Student: What is the target, and where is the site?

Tutor: It is the bacterial ferric uptake regulation protein, a regulator of iron metabolism. The site comprises a strand near its C-terminus and the neighbouring loops. All structures and binding effects here come from computation, not measurement.

Student: The target sequence is: MKRKTSQRIAIEHIFRRENRPLGVEEILRAGRKIVESLNQATVYRNLKLLVENGWLKPISHPVLGILYEQTGREHHHHFHCRICDRVFELPGCMLSEFKAAPEGFVTEKHEVFLFGICPACTE

The starting minibinder, 64 residues long, is: QKRKLTLIAKDPNGKPLPEAIQKTLLEHQKTLAERVLDLYPGQPPKVIIIIRIKEGTVTSEMSN

This is the structural model for those sequences.
Amino acid sequence: MKRKTSQRIAIEHIFRRENRPLGVEEILRAGRKIVESLNQATVYRNLKLLVENGWLKPISHPVLGILYEQTGREHHHHFHCRICDRVFELPGCMLSEFKAAPEGFVTEKHEVFLFGICPACTE
Amino acid sequence: QKRKLTLIAKDPNGKPLPEAIQKTLLEHQKTLAERVLDLYPGQPPKVIIIIRIKEGTVTSEMSN
Repeated sequence: MKRKTSQRIAIEHIFRRENRPLGVEEILRAGRKIVESLNQATVYRNLKLLVENGWLKPISHPVLGILYEQTGREHHHHFHCRICDRVFELPGCMLSEFKAAPEGFVTEKHEVFLFGICPACTE
Repeated sequence: QKRKLTLIAKDPNGKPLPEAIQKTLLEHQKTLAERVLDLYPGQPPKVIIIIRIKEGTVTSEMSN
């Protein structure tokens, strides 16, 4: 349906514009400025479809819950600013020197989450 | 002034990591702090590390 397509286009635009992980509430607020009728159920439905088709991947953030980001990005970690509540990407790997686990262990996956105040909020 | 980095490392379910992995992270703590402080000078962040472990011999923390 054309409204579903328009709403998905708006959601994709928000991710491209923000270029960072986003939660449902952020997407809804930003999306309503583009498509006034956007509601939470539509956002959830489109996020599910975008994850299923490989455009987004979910992140289980230890404080903020489920966030989403575009796939195809180089390895990075996440910084949460406790002032503005935005999450930023930090390129690179902080654990590269010890990805090889001690004998008897295999590291399947790692995530690093940083929490602080971003440069824009230090004033 | 350099500040101590607060580091918490655990598996995705919140369980403590095996001691050997914790020691490895502590050995690299200074390097982690320097990299983070270069990006965010003035205020050291809190760091949470989530590591999923698979092993042939299960430890008591991850054991059957």

That is our first incumbent, the design to beat. What does I53R in its second strand do?

Tutor: It gives a poorer predicted binder, so the start stays. Neither design has a reliably placed complex, so contacts cannot explain the cost of trading a hydrophobic side chain for a charged one.

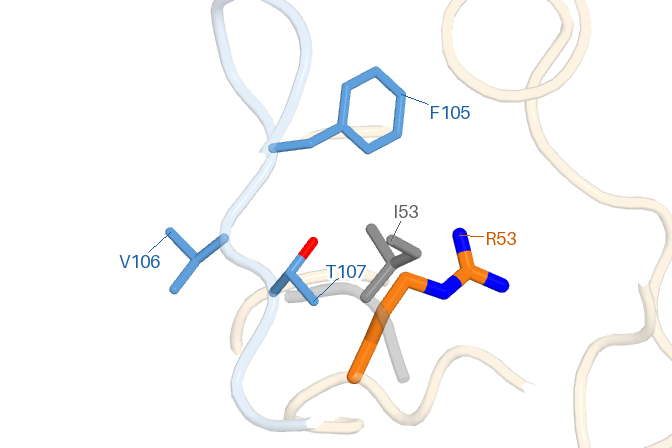
I53R near target F105, V106 and T107, with the old side chain gray, the new one orange and target residues blue. Only one of the repeated predictions is pictured each time, with dashes for its possible hydrogen bonds; some don't hold up in repeat predictions, and the text doesn't count them.

Student: How about H28I in the helix, Y40L in a loop and I48W in the second strand?

Tutor: Predicted binding is reduced, and the edits are dropped. The binder's placement is uncertain before and after, and no single edit can be blamed.

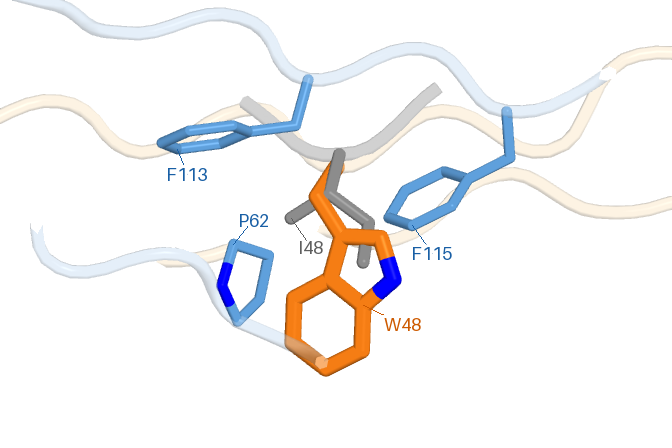
I48W with target P62, F113 and F115.

Student: And A20M in the helix, P45I in a loop, and I51Q and R52K in the second strand?

Tutor: That is a large predicted gain, and this candidate becomes the incumbent. It now has a defined pose. Binder K52 forms backbone hydrogen bonds with target E108 and K109, as neighbouring strands do in a sheet, and a salt bridge with E108. Binder M20 rests against target P102, while I45 and Q51 only graze the target. All four edits carry forward, with no way to divide the credit.

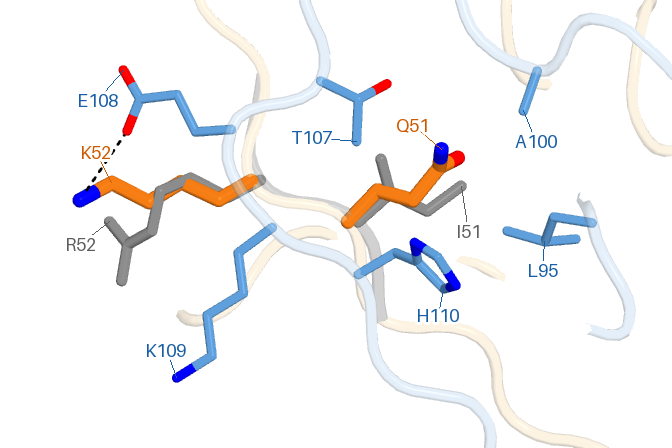
R52K and I51Q with target A100, T107, E108, K109 and H110.

Student: What comes of Y40L and E55Q in loops, with K46W in the strand?

Tutor: A predicted loss, so none is kept. Binder positions 46 and 55 retain their contacts with target F115 and F105, respectively. Binder Y40 reaches target F79 and L90, whereas the smaller leucine reaches only F79, which may contribute.

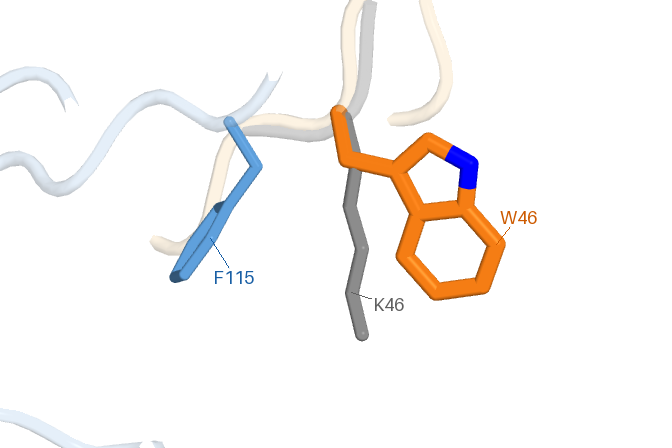
K46W beside target F115.

Student: What about P18A in a loop, L25A in the helix, and E61K and S63A in the third strand?

Tutor: This candidate is a far poorer predicted binder and is set aside. Binder P18 lies against target F105 and binder L25 against target F98, and the alanines give up both contacts. Positions 61 and 63 hardly engage the target either way, so lost hydrophobic packing is the likelier cause.

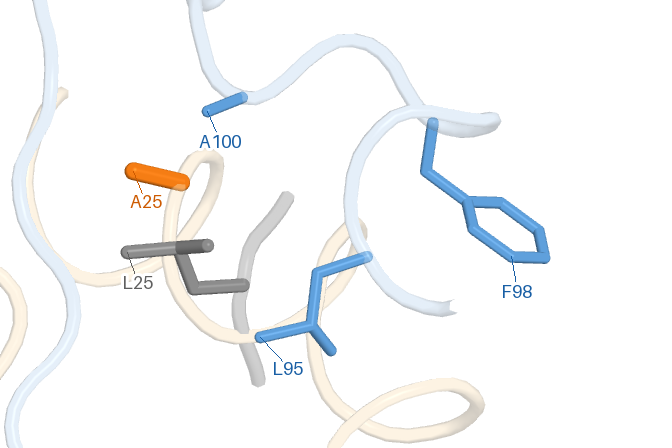
L25A with target L95, F98 and A100.

Student: Suppose the helix takes T24L, L25F, H28N and R35K.

Tutor: Predicted binding is about unchanged, so the incumbent stays. Binder L24 settles against target P102, F25 adds target L95, and N28 keeps target F98. Position 35 trades packing with target M94 for a salt bridge to E97, while binder I21 loses target F105. Gains and losses may cancel.

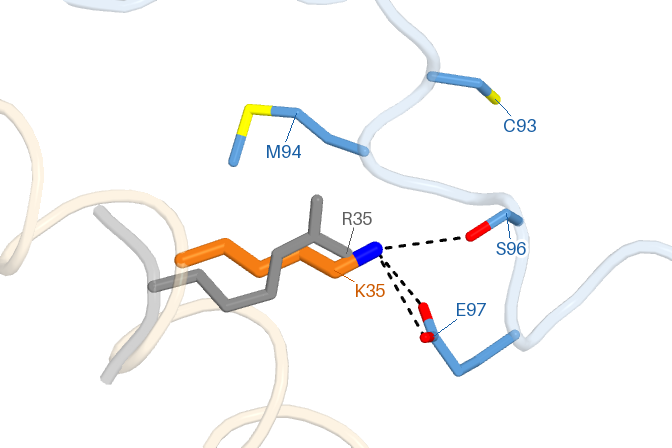
R35K with target C93, M94, S96 and E97.

Student: Does M62Q in the third strand matter?

Tutor: It makes no clear difference to predicted binding and is not kept. Neither methionine nor glutamine has a lasting contact with the target there.

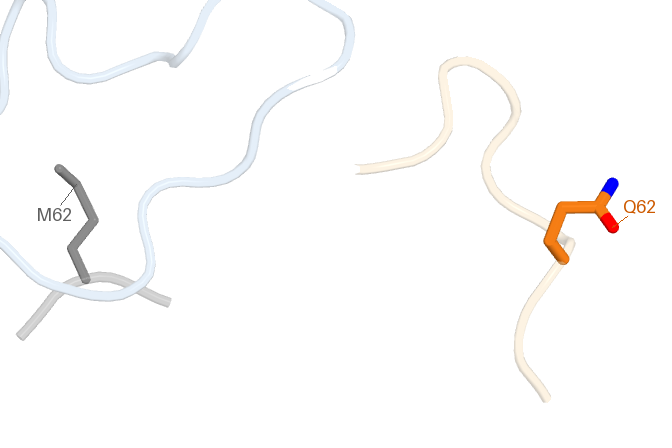
M62Q, with the old binder laid onto the new pose and no target residue close enough to draw.

Student: And K46I, I48M and Q51Y along the second strand?

Tutor: Together they are predicted to destabilize the complex, so the incumbent stands. Binder I46 preserves lysine's contacts, and Y51 gains packing with target L95 and H110. However, M48 loses isoleucine's contact with target F115, and binder G56 loses its backbone bond to target G104. Those losses may outweigh what tyrosine adds.

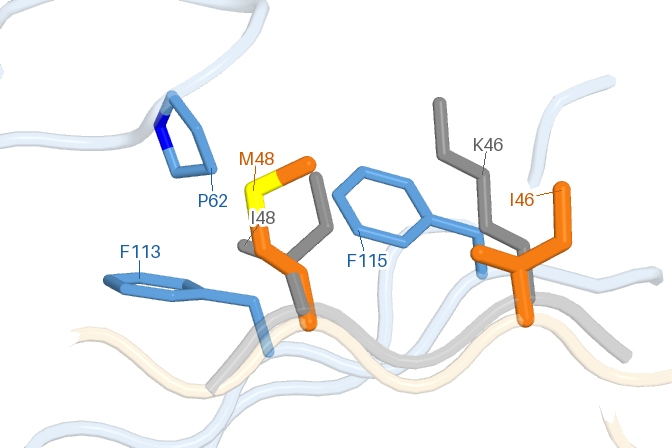
I48M and K46I with target P62, F113 and F115.

Student: What does G56H do in the third strand?

Tutor: Predicted binding stays level, and glycine remains. Histidine keeps the backbone bond to target G104 and adds packing against G104 and V106, so extra contact need not bring a benefit.

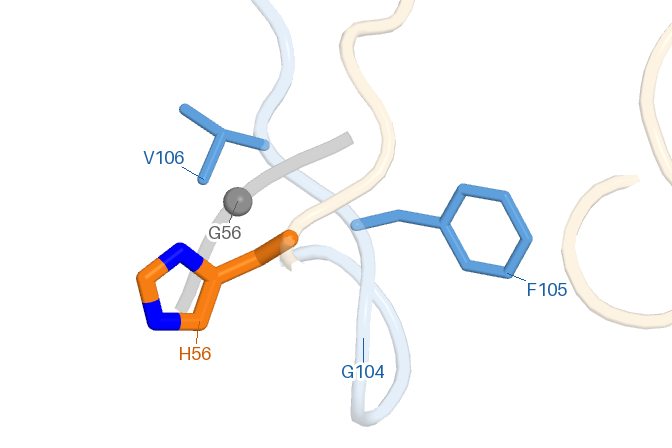
G56H with target G104, F105 and V106.

Student: How does R35K in the helix fare with I48K and Q51I in the second strand?

Tutor: Predicted binding is greatly improved, and all three enter the new incumbent. Where glutamine only brushed the target, binder I51 nestles against target A100 and T107. Isoleucine favors strands and has no polar group to bury, which may suit this spot. Binder K35 moves from target M94 to F98, and K48 keeps target P62 but loses F115. The pose also shifts: binder T24 and L25 meet target P102, and binder H28 hydrogen-bonds to the backbone of target K99. This candidate alone cannot show which edit is responsible.

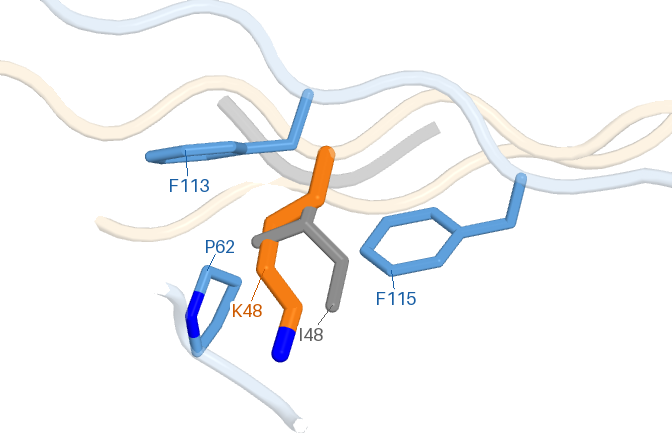
I48K with target P62, F113 and F115.

Student: What about M20A and H28F in the helix, with K48E and I51Q in the strand?

Tutor: They are expected to reduce affinity sharply and are dropped. Phenylalanine cannot make histidine's hydrogen bond to target K99, and lies instead against L95, E97 and F98 in a shifted pose. Binder E48 keeps lysine's contacts, while Q51 hydrogen-bonds to target T107 but leaves A100. Positions 28 and 51 are plausible causes, though neither is isolated.

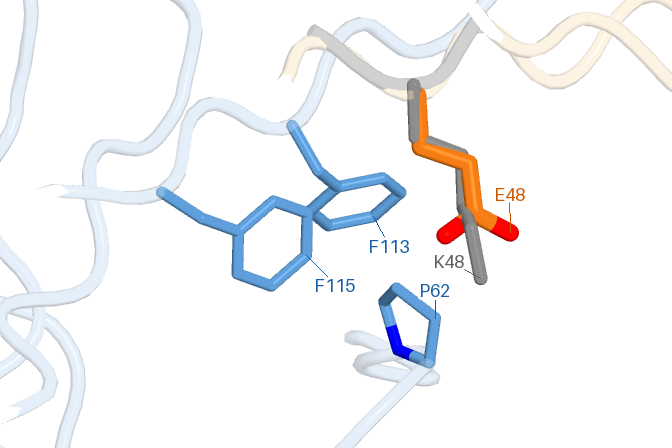
K48E with target P62, F113 and F115.

Student: And K35R alone, in the helix?

Tutor: Predicted binding is essentially unchanged, so lysine stays. Both long, positive side chains lean on target F98. This suggests that R35K contributes little to the earlier gain.

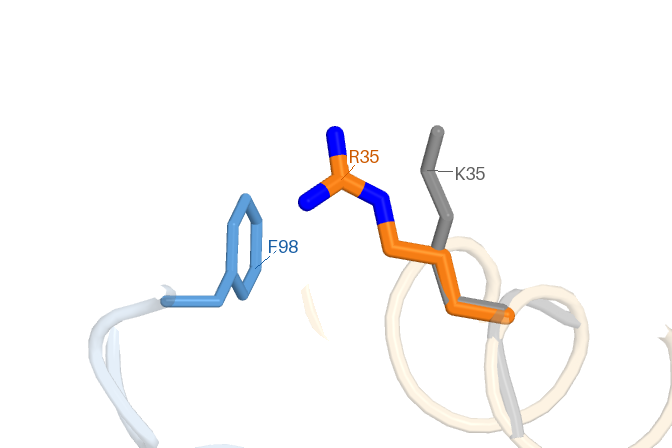
K35R beside target F98.

Student: What happens with H28V in the helix, K48Y and I50K in the strand, and E55W in the loop?

Tutor: The candidate is a poorer predicted binder and is not retained. Binder V28 loses the hydrogen bond to target K99, and K50 keeps its backbone bond to target E111 but loses packing with F113. Binder Y48 picks up that ring and W55 stays on target F105, apparently without making up the difference.

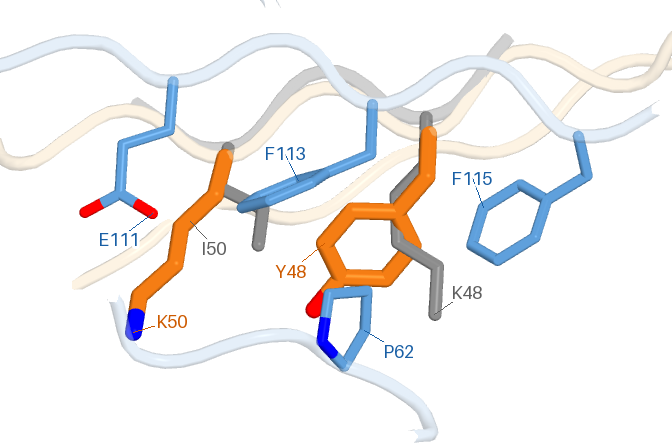
K48Y and I50K with target P62, E111, F113 and F115.

Student: How about L39K in the helix?

Tutor: There is no appreciable predicted gain or loss, and leucine stays. It sits against target M94, which lysine only skims, so that contact seems to matter little.

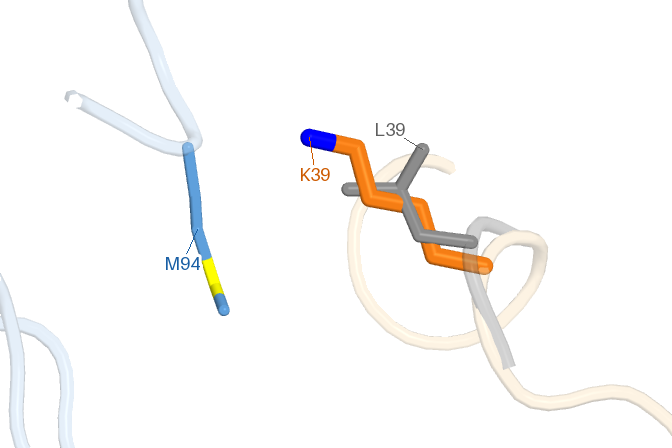
L39K beside target M94.

Student: And K46R in the second strand?

Tutor: Expected affinity is much the same, so the incumbent holds. Either residue lies against target F115 and bonds to its backbone. Tryptophan and isoleucine keep that bond too, as fits an interaction made by the main chain.

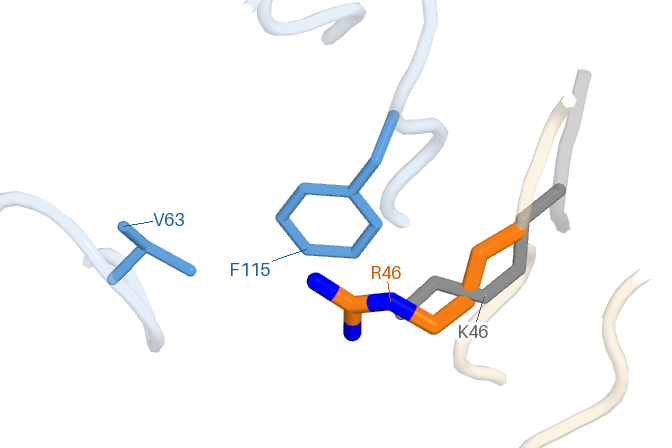
K46R with target V63 and F115.

Student: What does K52Y do, further along that strand?

Tutor: It is predicted to destabilize the complex strongly, so lysine stays. Tyrosine keeps the backbone bonds to target E108 and K109, and even adds a hydrogen bond to E111. But it removes a positive charge near those glutamates, and binder L25 and H28 both lose target P102. Either effect could underlie the loss.

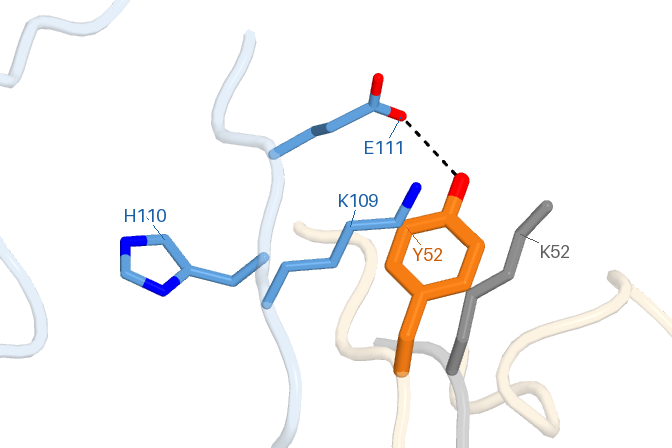
K52Y with target K109, H110 and E111.

Student: What about K48Y and I49V in the strand, with K54N in the following loop?

Tutor: They bring a large predicted loss and are discarded. Local contacts do not explain it: binder Y48 keeps lysine's partners, V49 meets target V112, and N54 hydrogen-bonds to target V106 and E108. The cost may lie in the shifted pose, where the helix loses its hydrogen bond to target K99 and binder T24 and L25 leave target P102.

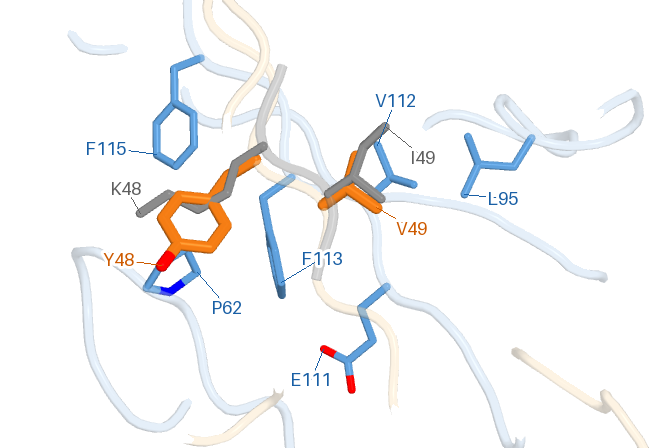
K48Y and I49V with target P62, L95, V112, F113 and F115.

Student: And K48I in the strand?

Tutor: It gives a better predicted binder, which becomes the incumbent. Isoleucine keeps the contact with target P62 and the backbone bond to F113, and regains F115. A branched hydrophobic side chain probably suits this proline and aromatic patch. With position 35 apparently indifferent to lysine or arginine, that points to Q51I as the likely source of the large gain those three positions shared.

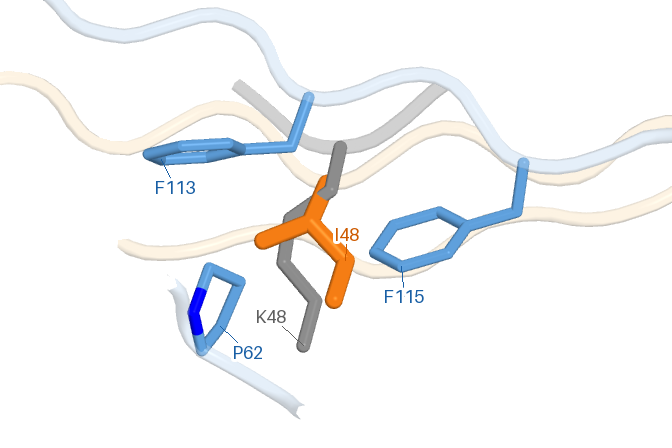
K48I with target P62, F113 and F115.

Student: Which candidate is best overall?

Tutor: This last one, a far better predicted binder than the start, with a confidently modelled interface. It differs from the start by A20M, R35K, P45I and R52K, since positions 48 and 51 are isoleucine again. Its sequence is: QKRKLTLIAKDPNGKPLPEMIQKTLLEHQKTLAEKVLDLYPGQPIKVIIIIKIKEGTVTSEMSN

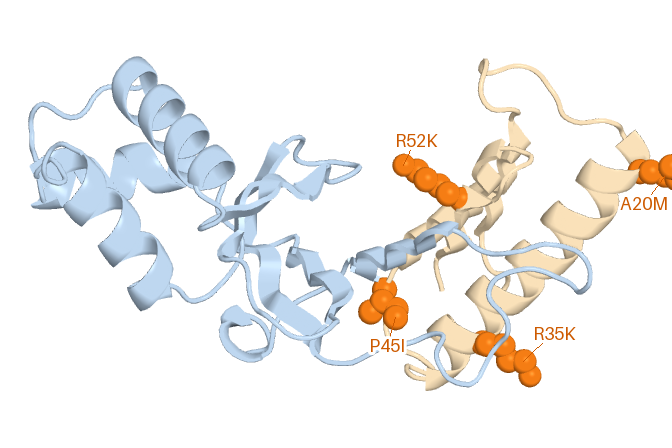
The final complex, with the target pale blue, the binder pale orange and side chains that differ from the start as orange spheres.

Student: So what does this target want from a binder?

Tutor: The predictions favor a strand that pairs with the target's own, through backbone bonds from binder positions 46, 48, 50 and 52 to target F115, F113, E111, and E108 with K109. They favor branched hydrophobic side chains along it: I48 against target P62 and F115, I50 against target F113, and I51 against target A100 and H110. At position 52, near the target's glutamates, they prefer lysine to tyrosine.

They also favor a helix covering the adjacent target loop. Binder I21, T24, L25 and L32 supply mostly nonpolar packing against target F98, A100, P102 and F105, while binder H28 offers a hydrogen bond to the backbone of target K99. Binder positions 35, 39, 46, 56 and 62 tolerate the single edits tried.

Avoid tyrosine at 52 and lysine at 48. Less certainly, because those edits come in groups, avoid polar residues at 50 and 51, alanine at 25, and side chains at 28 that cannot hydrogen-bond.